Interviewer: How does a small protein grip a surface that mixes exposed hydrophobic side chains, scattered charges and a tail offering backbone hydrogen bonds? The target is MoaD, a molybdopterin synthase subunit from Actinomycetes.

Target sequence: MPKIFVPTIMRKHTANQSAVEVAGSTVSEAIDNLLVSYPTVGELLRGSDGRLRAYLNVFVNGDDIRGLDGEQTGLTEKDEVLVLPAMAGG

Starting 88-residue minibinder: SKKYAAFMSDVEKMPEKMKKKVLKNIIKIIKEYAEKRGLDPDDESIRVIVVYKSGKTIEMPFKEFLENGLDKFADVANITFILEYDED

Computed backbone of the complex, before any changes:
């Protein structure tokens, strides 16, 4: 199964795991399956419109998905997905 | 008014095989973010905080971080990029 690496600030929502194995043939599907297992992380990852929050940077095997197919980026069972938030304040 | 953006990377938690590639992409993202806000990447207001696995912490301008190269950051636990800018 693909593996999703979550940032430290989200670990309390994934039973203190830094990485979670989930099924999915796309980034979108893998995120959705993560949210089935850990619903409370959902509000950190998806906005009310159902899309990944704009402040998240998502990488598949180190490649930014914005340079691939975005959330529709295909995943294999050996792929590693890294989620990194950018935070803004003022 | 002053605004801040922070990009945090838990380098020690990244899969080893992707660390360098991810850091290069983050650097590209920081540069693009700075340019969109009218900041020169060489501006000293763009700061980098490096925390080593030992607990040692250093802070440097983004320009200095780039000049050191990614290979100089072995045994790093976390790298945080901080941008300060004005927004009307």

Designer: The structures and outcomes here are all computed predictions, and no binding has been measured. Initially, the binder's first strand pairs with the target's tail at M87 and G89, while its first helix covers target F59, G62 and L82 and forms salt bridges to target D63 and E80. Each trial mutates the reference, the best binder so far.

Interviewer: What happens with P to S at position 15, K to R at position 21, N to Q at position 25 and I to L at position 26?

Designer: Predicted binding is much weaker, with no reliable pose. In the reference, loop residue P15 rests on target F5 and E80, K21 pairs with target D63, and N25 hydrogen-bonds to the target's G62 backbone. No single mutation can be blamed.

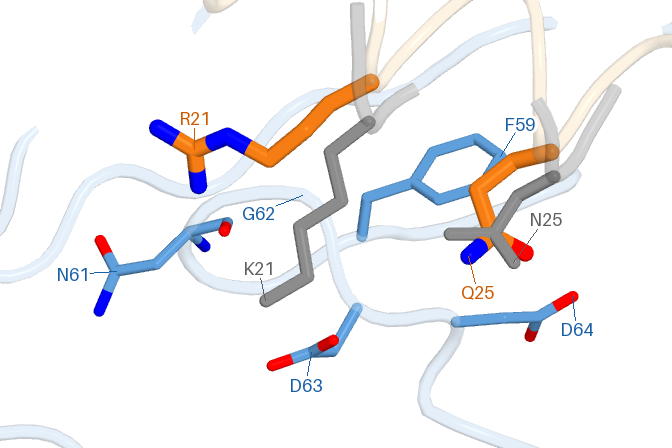
N to Q at position 25 and K to R at position 21, overlaid on the earlier pose near target F59, G62 and D63, with old side chains gray, new ones orange and target residues blue. Throughout, dashed lines are the polar contacts of just the one model drawn; the text counts only contacts that most of the models share.

Interviewer: And V to T at position 22?

Designer: This is predicted to destabilize the complex greatly, leaving no dependable placement. The helix valine sits against target F59, G62 and L82. Threonine is similar in size, so the likely cost is burying a hydroxyl in a hydrophobic patch.

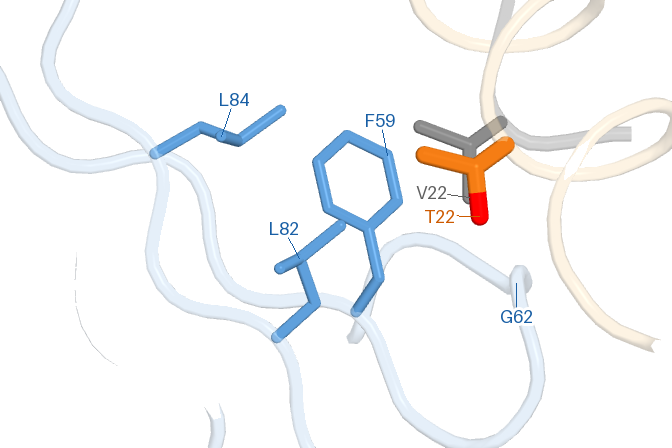
V to T at position 22, beside target F59, G62 and L82.

Interviewer: What about A to G at position 5 with M to L at position 18?

Designer: The pair comes out behind in the prediction, its pose uncertain. Binder A5 only grazes the tail, whereas M18 lies across target N61, G62, E80 and L82. Glycine could loosen the strand, or branched leucine could fit less well.

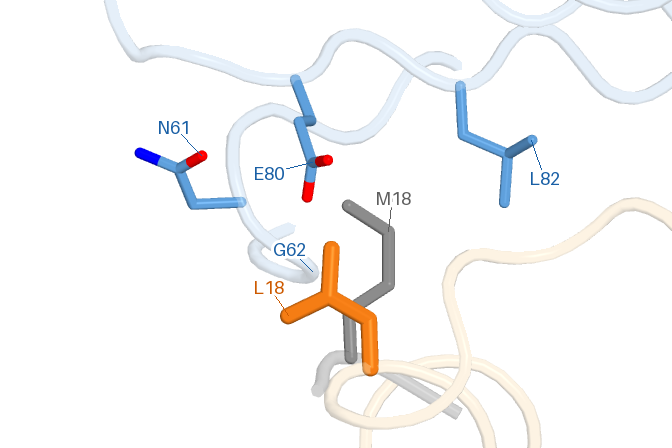
M to L at position 18, near target N61, G62, E80 and L82.

Interviewer: Suppose we take M to N at position 18 alone.

Designer: The predicted effect is negative, again without a trustworthy pose. Asparagine is shorter and polar, which suggests this site suits methionine's flexible, nonpolar reach.

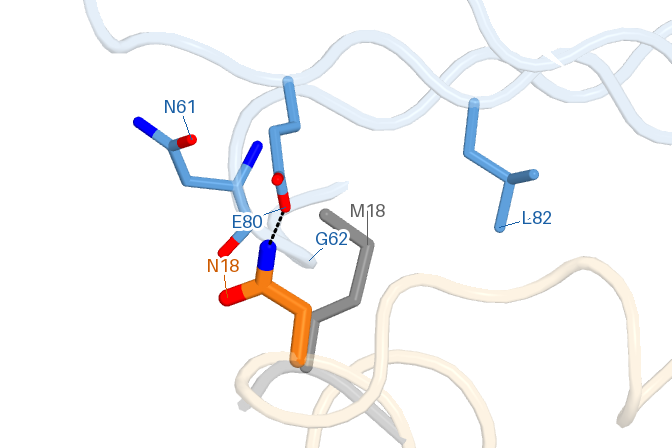
M to N at position 18, near target N61, G62, E80 and L82.

Interviewer: How does F to Y at position 7 fare?

Designer: It is predicted to stabilize the complex and becomes the reference. In the first strand, phenylalanine touches target A86. Tyrosine keeps that, reaches target M87 and hydrogen-bonds to target N57, plausibly the benefit of its hydroxyl. The strand pairing also shifts to target A88 and G90.

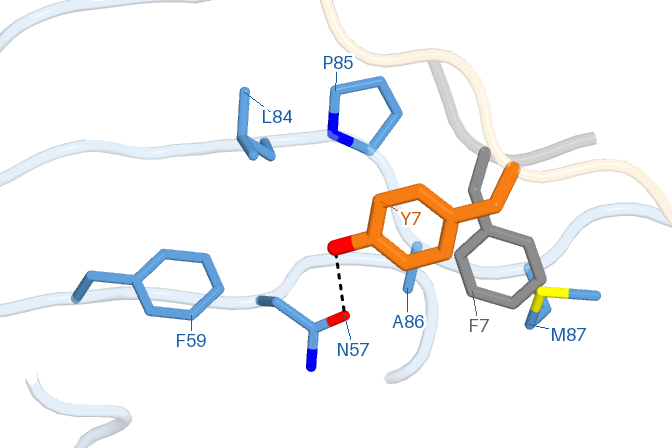
F to Y at position 7, among target N57, A86 and M87.

Interviewer: Then A to I at position 5 with D to E at position 86?

Designer: Predicted binding is stronger, and both carry forward. Position 5 goes from brushing the tail to pairing with the target's M87 backbone, though binder Y7 loses its hydrogen bond. Isoleucine favors strands, and position 86 has no lasting target contact, but their contributions aren't separated.

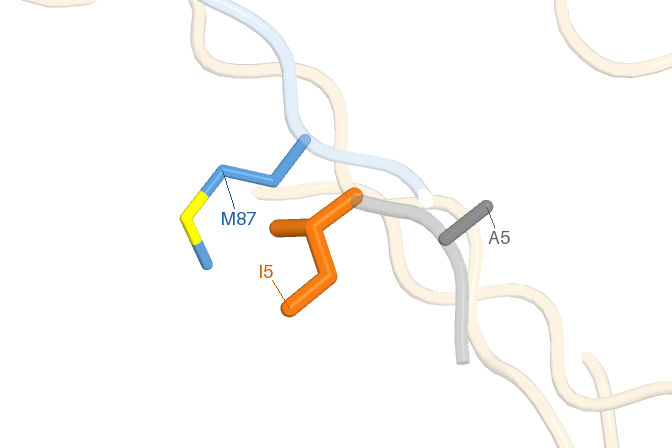
A to I at position 5 beside target M87, with the old binder overlaid on the new pose.

Interviewer: What does S to V at position 9 do?

Designer: It comes out ahead in the prediction and joins the reference. Serine skims target P7, L84 and P85, and valine only L84, so direct contact explains little. Valine may steady the strand, whose Y4 and A6 again pair with target G89 and M87.

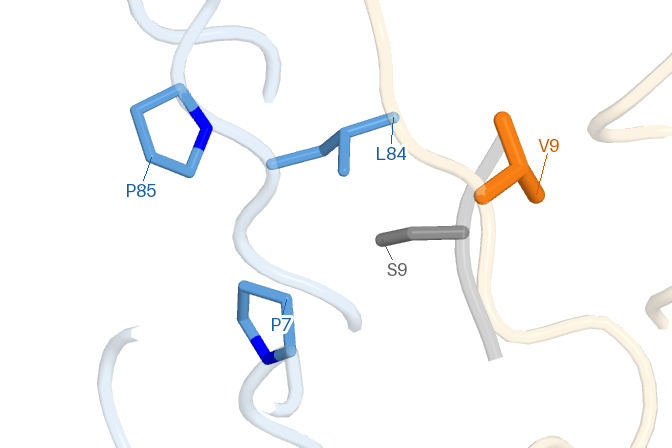
S to V at position 9, near target P7, L84 and P85.

Interviewer: And Y to R at position 4?

Designer: The predicted effect is strongly negative. Arginine keeps the backbone bond to target G89 but loses tyrosine's packing on A88 and G89. Those small residues probably suit a flat ring better than a flexible, charged chain.

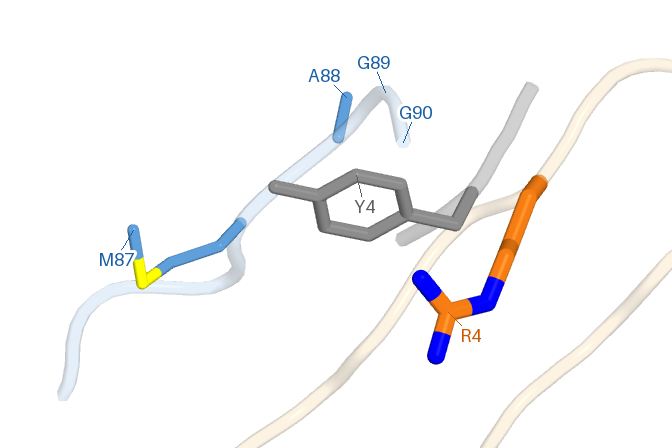
Y to R at position 4, beside target A88 and G89.

Interviewer: Take K to I at position 2, A to Q at position 6, M to Q at position 14 and Y to W at position 33.

Designer: Together they fall far behind in the prediction. Position 6 keeps its backbone bond, and positions 2 and 14 remain marginal contacts. Binder Y33 rests on target Y55, which tryptophan fails to hold, and binder I26 leaves target F59. The cause could be shared.

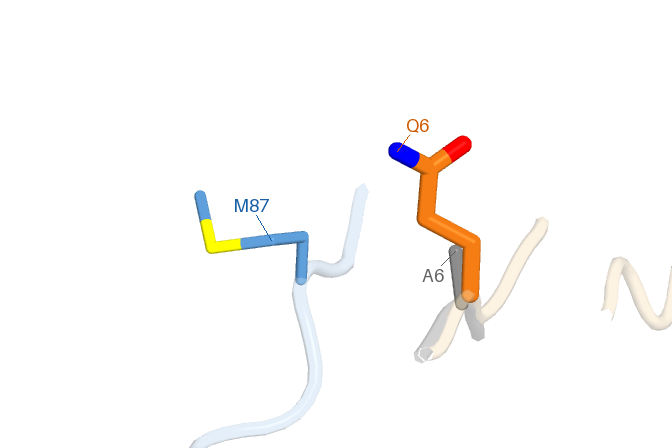
A to Q at position 6, beside target M87.

Interviewer: What about Y to L at position 4?

Designer: Predicted binding is much weaker. Like arginine, leucine retains the backbone bond and loses the packing on target A88 and G89. Hydrophobicity alone apparently cannot replace tyrosine.

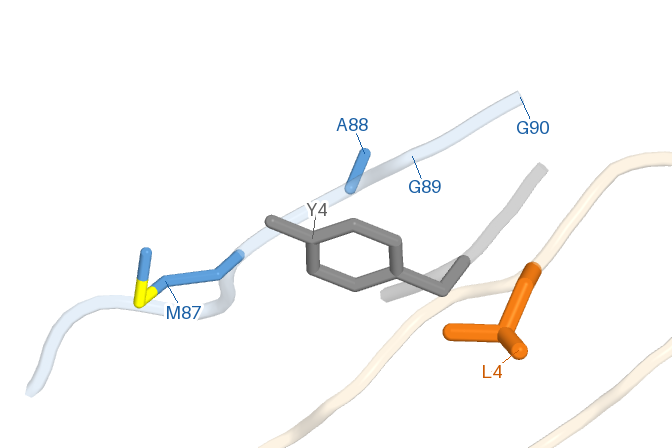
Y to L at position 4, beside target A88 and G89.

Interviewer: And I to W at position 5?

Designer: It is predicted to destabilize the complex. Isoleucine now packs against target Y55, while tryptophan meets target A86 instead. Binder D10 and K21 lose hydrogen bonds, so the bulk may displace neighboring contacts.

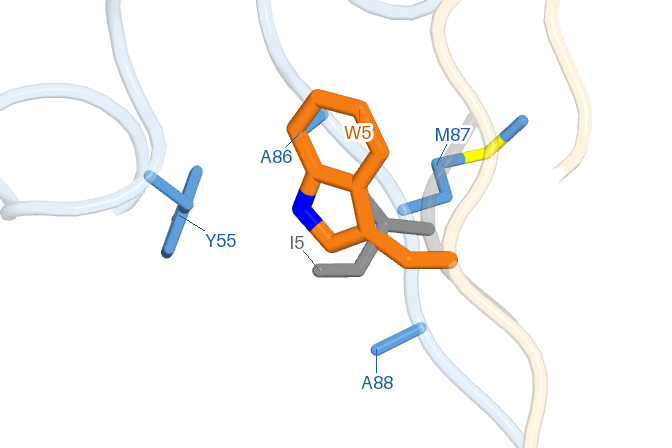
I to W at position 5, near target Y55 and A86.

Interviewer: How about Y to I at position 33?

Designer: The prediction is essentially unchanged, so the reference stays. This helix position loses its contact with target Y55, which appears dispensable here.

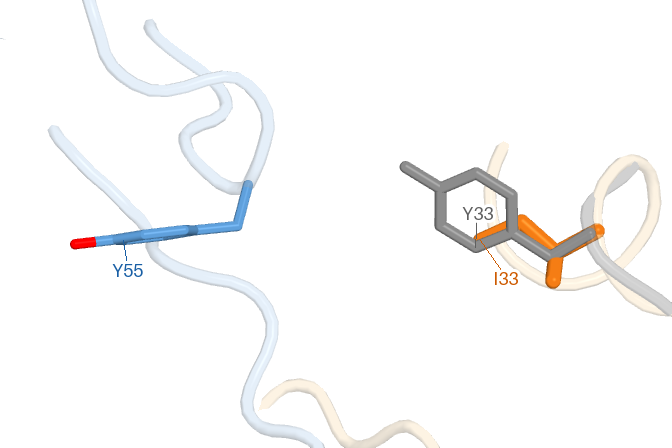
Y to I at position 33, near target Y55.

Interviewer: Consider Y to H at position 4, A to L at position 6, M to L at position 18 and I to L at position 29.

Designer: The predicted effect is sharply negative. Histidine packs on target A88 but no longer on G89, though it hydrogen-bonds there. Binder L18 trades target G62 for F5 and E80, and binder Y7 leaves target N57. Binder L6 keeps its backbone bond, and L29 stays peripheral. Losing Y4 is a suspect, but isn't isolated.

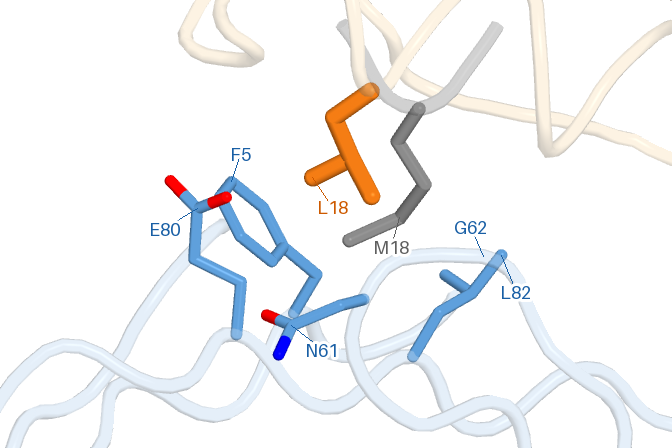
M to L at position 18, among target F5, N61, G62 and E80.

Interviewer: What of I to V at position 30 with L to I at position 66?

Designer: Predicted binding is about the same, and neither is kept. These conservative helix mutations have no persistent target contact before or after.

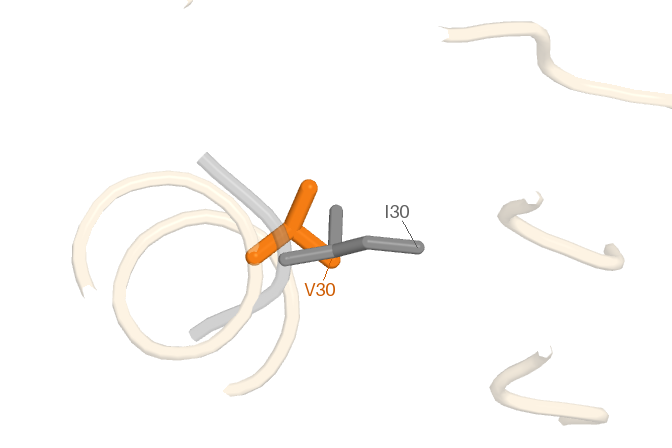
I to V at position 30, with no target residue close enough to draw.

Interviewer: And K to G at position 13 with N to S at position 25?

Designer: They come out level in the prediction and aren't retained. Glycine removes a positive loop charge beside target R11. Serine still touches target F59 but loses asparagine's hydrogen bond to G62. Relief and loss may cancel, or both may be minor.

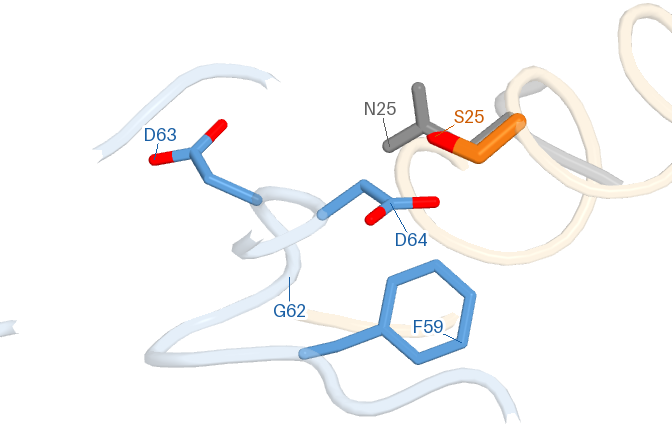
N to S at position 25, near target F59 and G62.

Interviewer: What happens with Y to F at position 4 and A to D at position 6?

Designer: They are predicted to destabilize the complex severely. Both positions lose steady contact, including their backbone bonds to target G89 and M87. Aspartate is poor in strands, but the missing tyrosine hydroxyl could also matter.

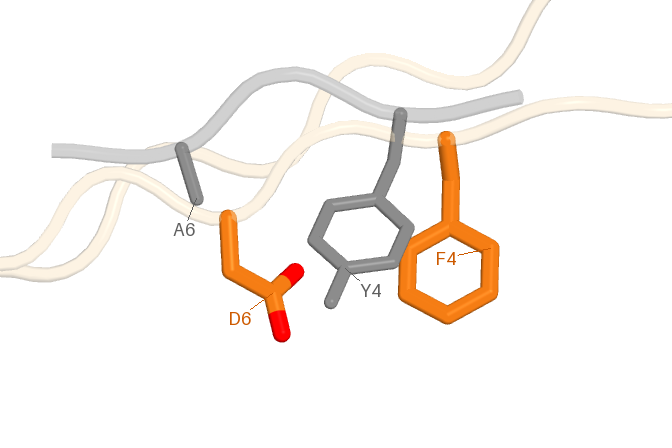
Y to F at position 4 and A to D at position 6, with the old binder overlaid on the new pose and no target residue close enough to draw.

Interviewer: And Y to L at position 7, K to G at position 13, I to L at position 26 and A to G at position 34?

Designer: The predicted effect is positive, and all carry forward. Binder L7 keeps target A86 but gives up N57, L84 and P85. Binder G13 removes the charge near target R11, L26 still covers target F59 and L84, and G34 makes no steady contact. Meanwhile, binder I29 packs on target N57 and F59, and binder E32 pairs with target R66. The helix may seat better, but credit belongs to the group.

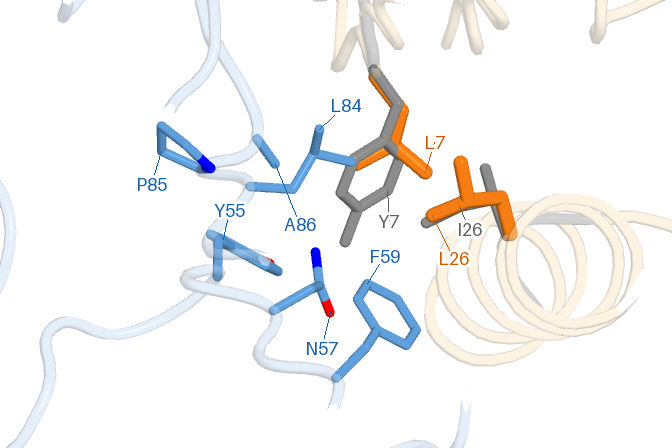
Y to L at position 7 and I to L at position 26, near target N57, F59, L84 and A86.

Interviewer: Which design is best overall?

Designer: That one, far ahead of the start in the prediction and with a confidently modelled interface.

Final sequence: SKKYIALMVDVEGMPEKMKKKVLKNLIKIIKEYGEKRGLDPDDESIRVIVVYKSGKTIEMPFKEFLENGLDKFADVANITFILEYEED

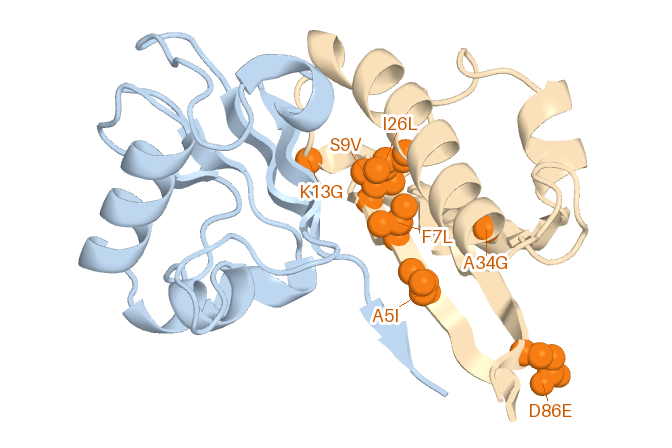
The final complex, with target pale blue, binder pale orange and side chains differing from the start as orange spheres.

Interviewer: So what does this target want from a binder?

Designer: The predictions favor a strand paired with target M87 and G89, with tyrosine at binder position 4, alanine at 6 and strand-forming isoleucine and valine at 5 and 9. Position 7 can take tyrosine or, alongside other mutations, leucine.

Along the helix, they favor methionine at 18, valine at 22 and aliphatic side chains at 26 and 29, covering the target's patch around F59, L82 and L84. Around it, binder D10, K17, K21 and E32 complement target R11, E80, D63 and R66, though none is tested alone. They disfavor replacing Y4, tryptophan at 5, and polar side chains such as asparagine at 18 or threonine at 22.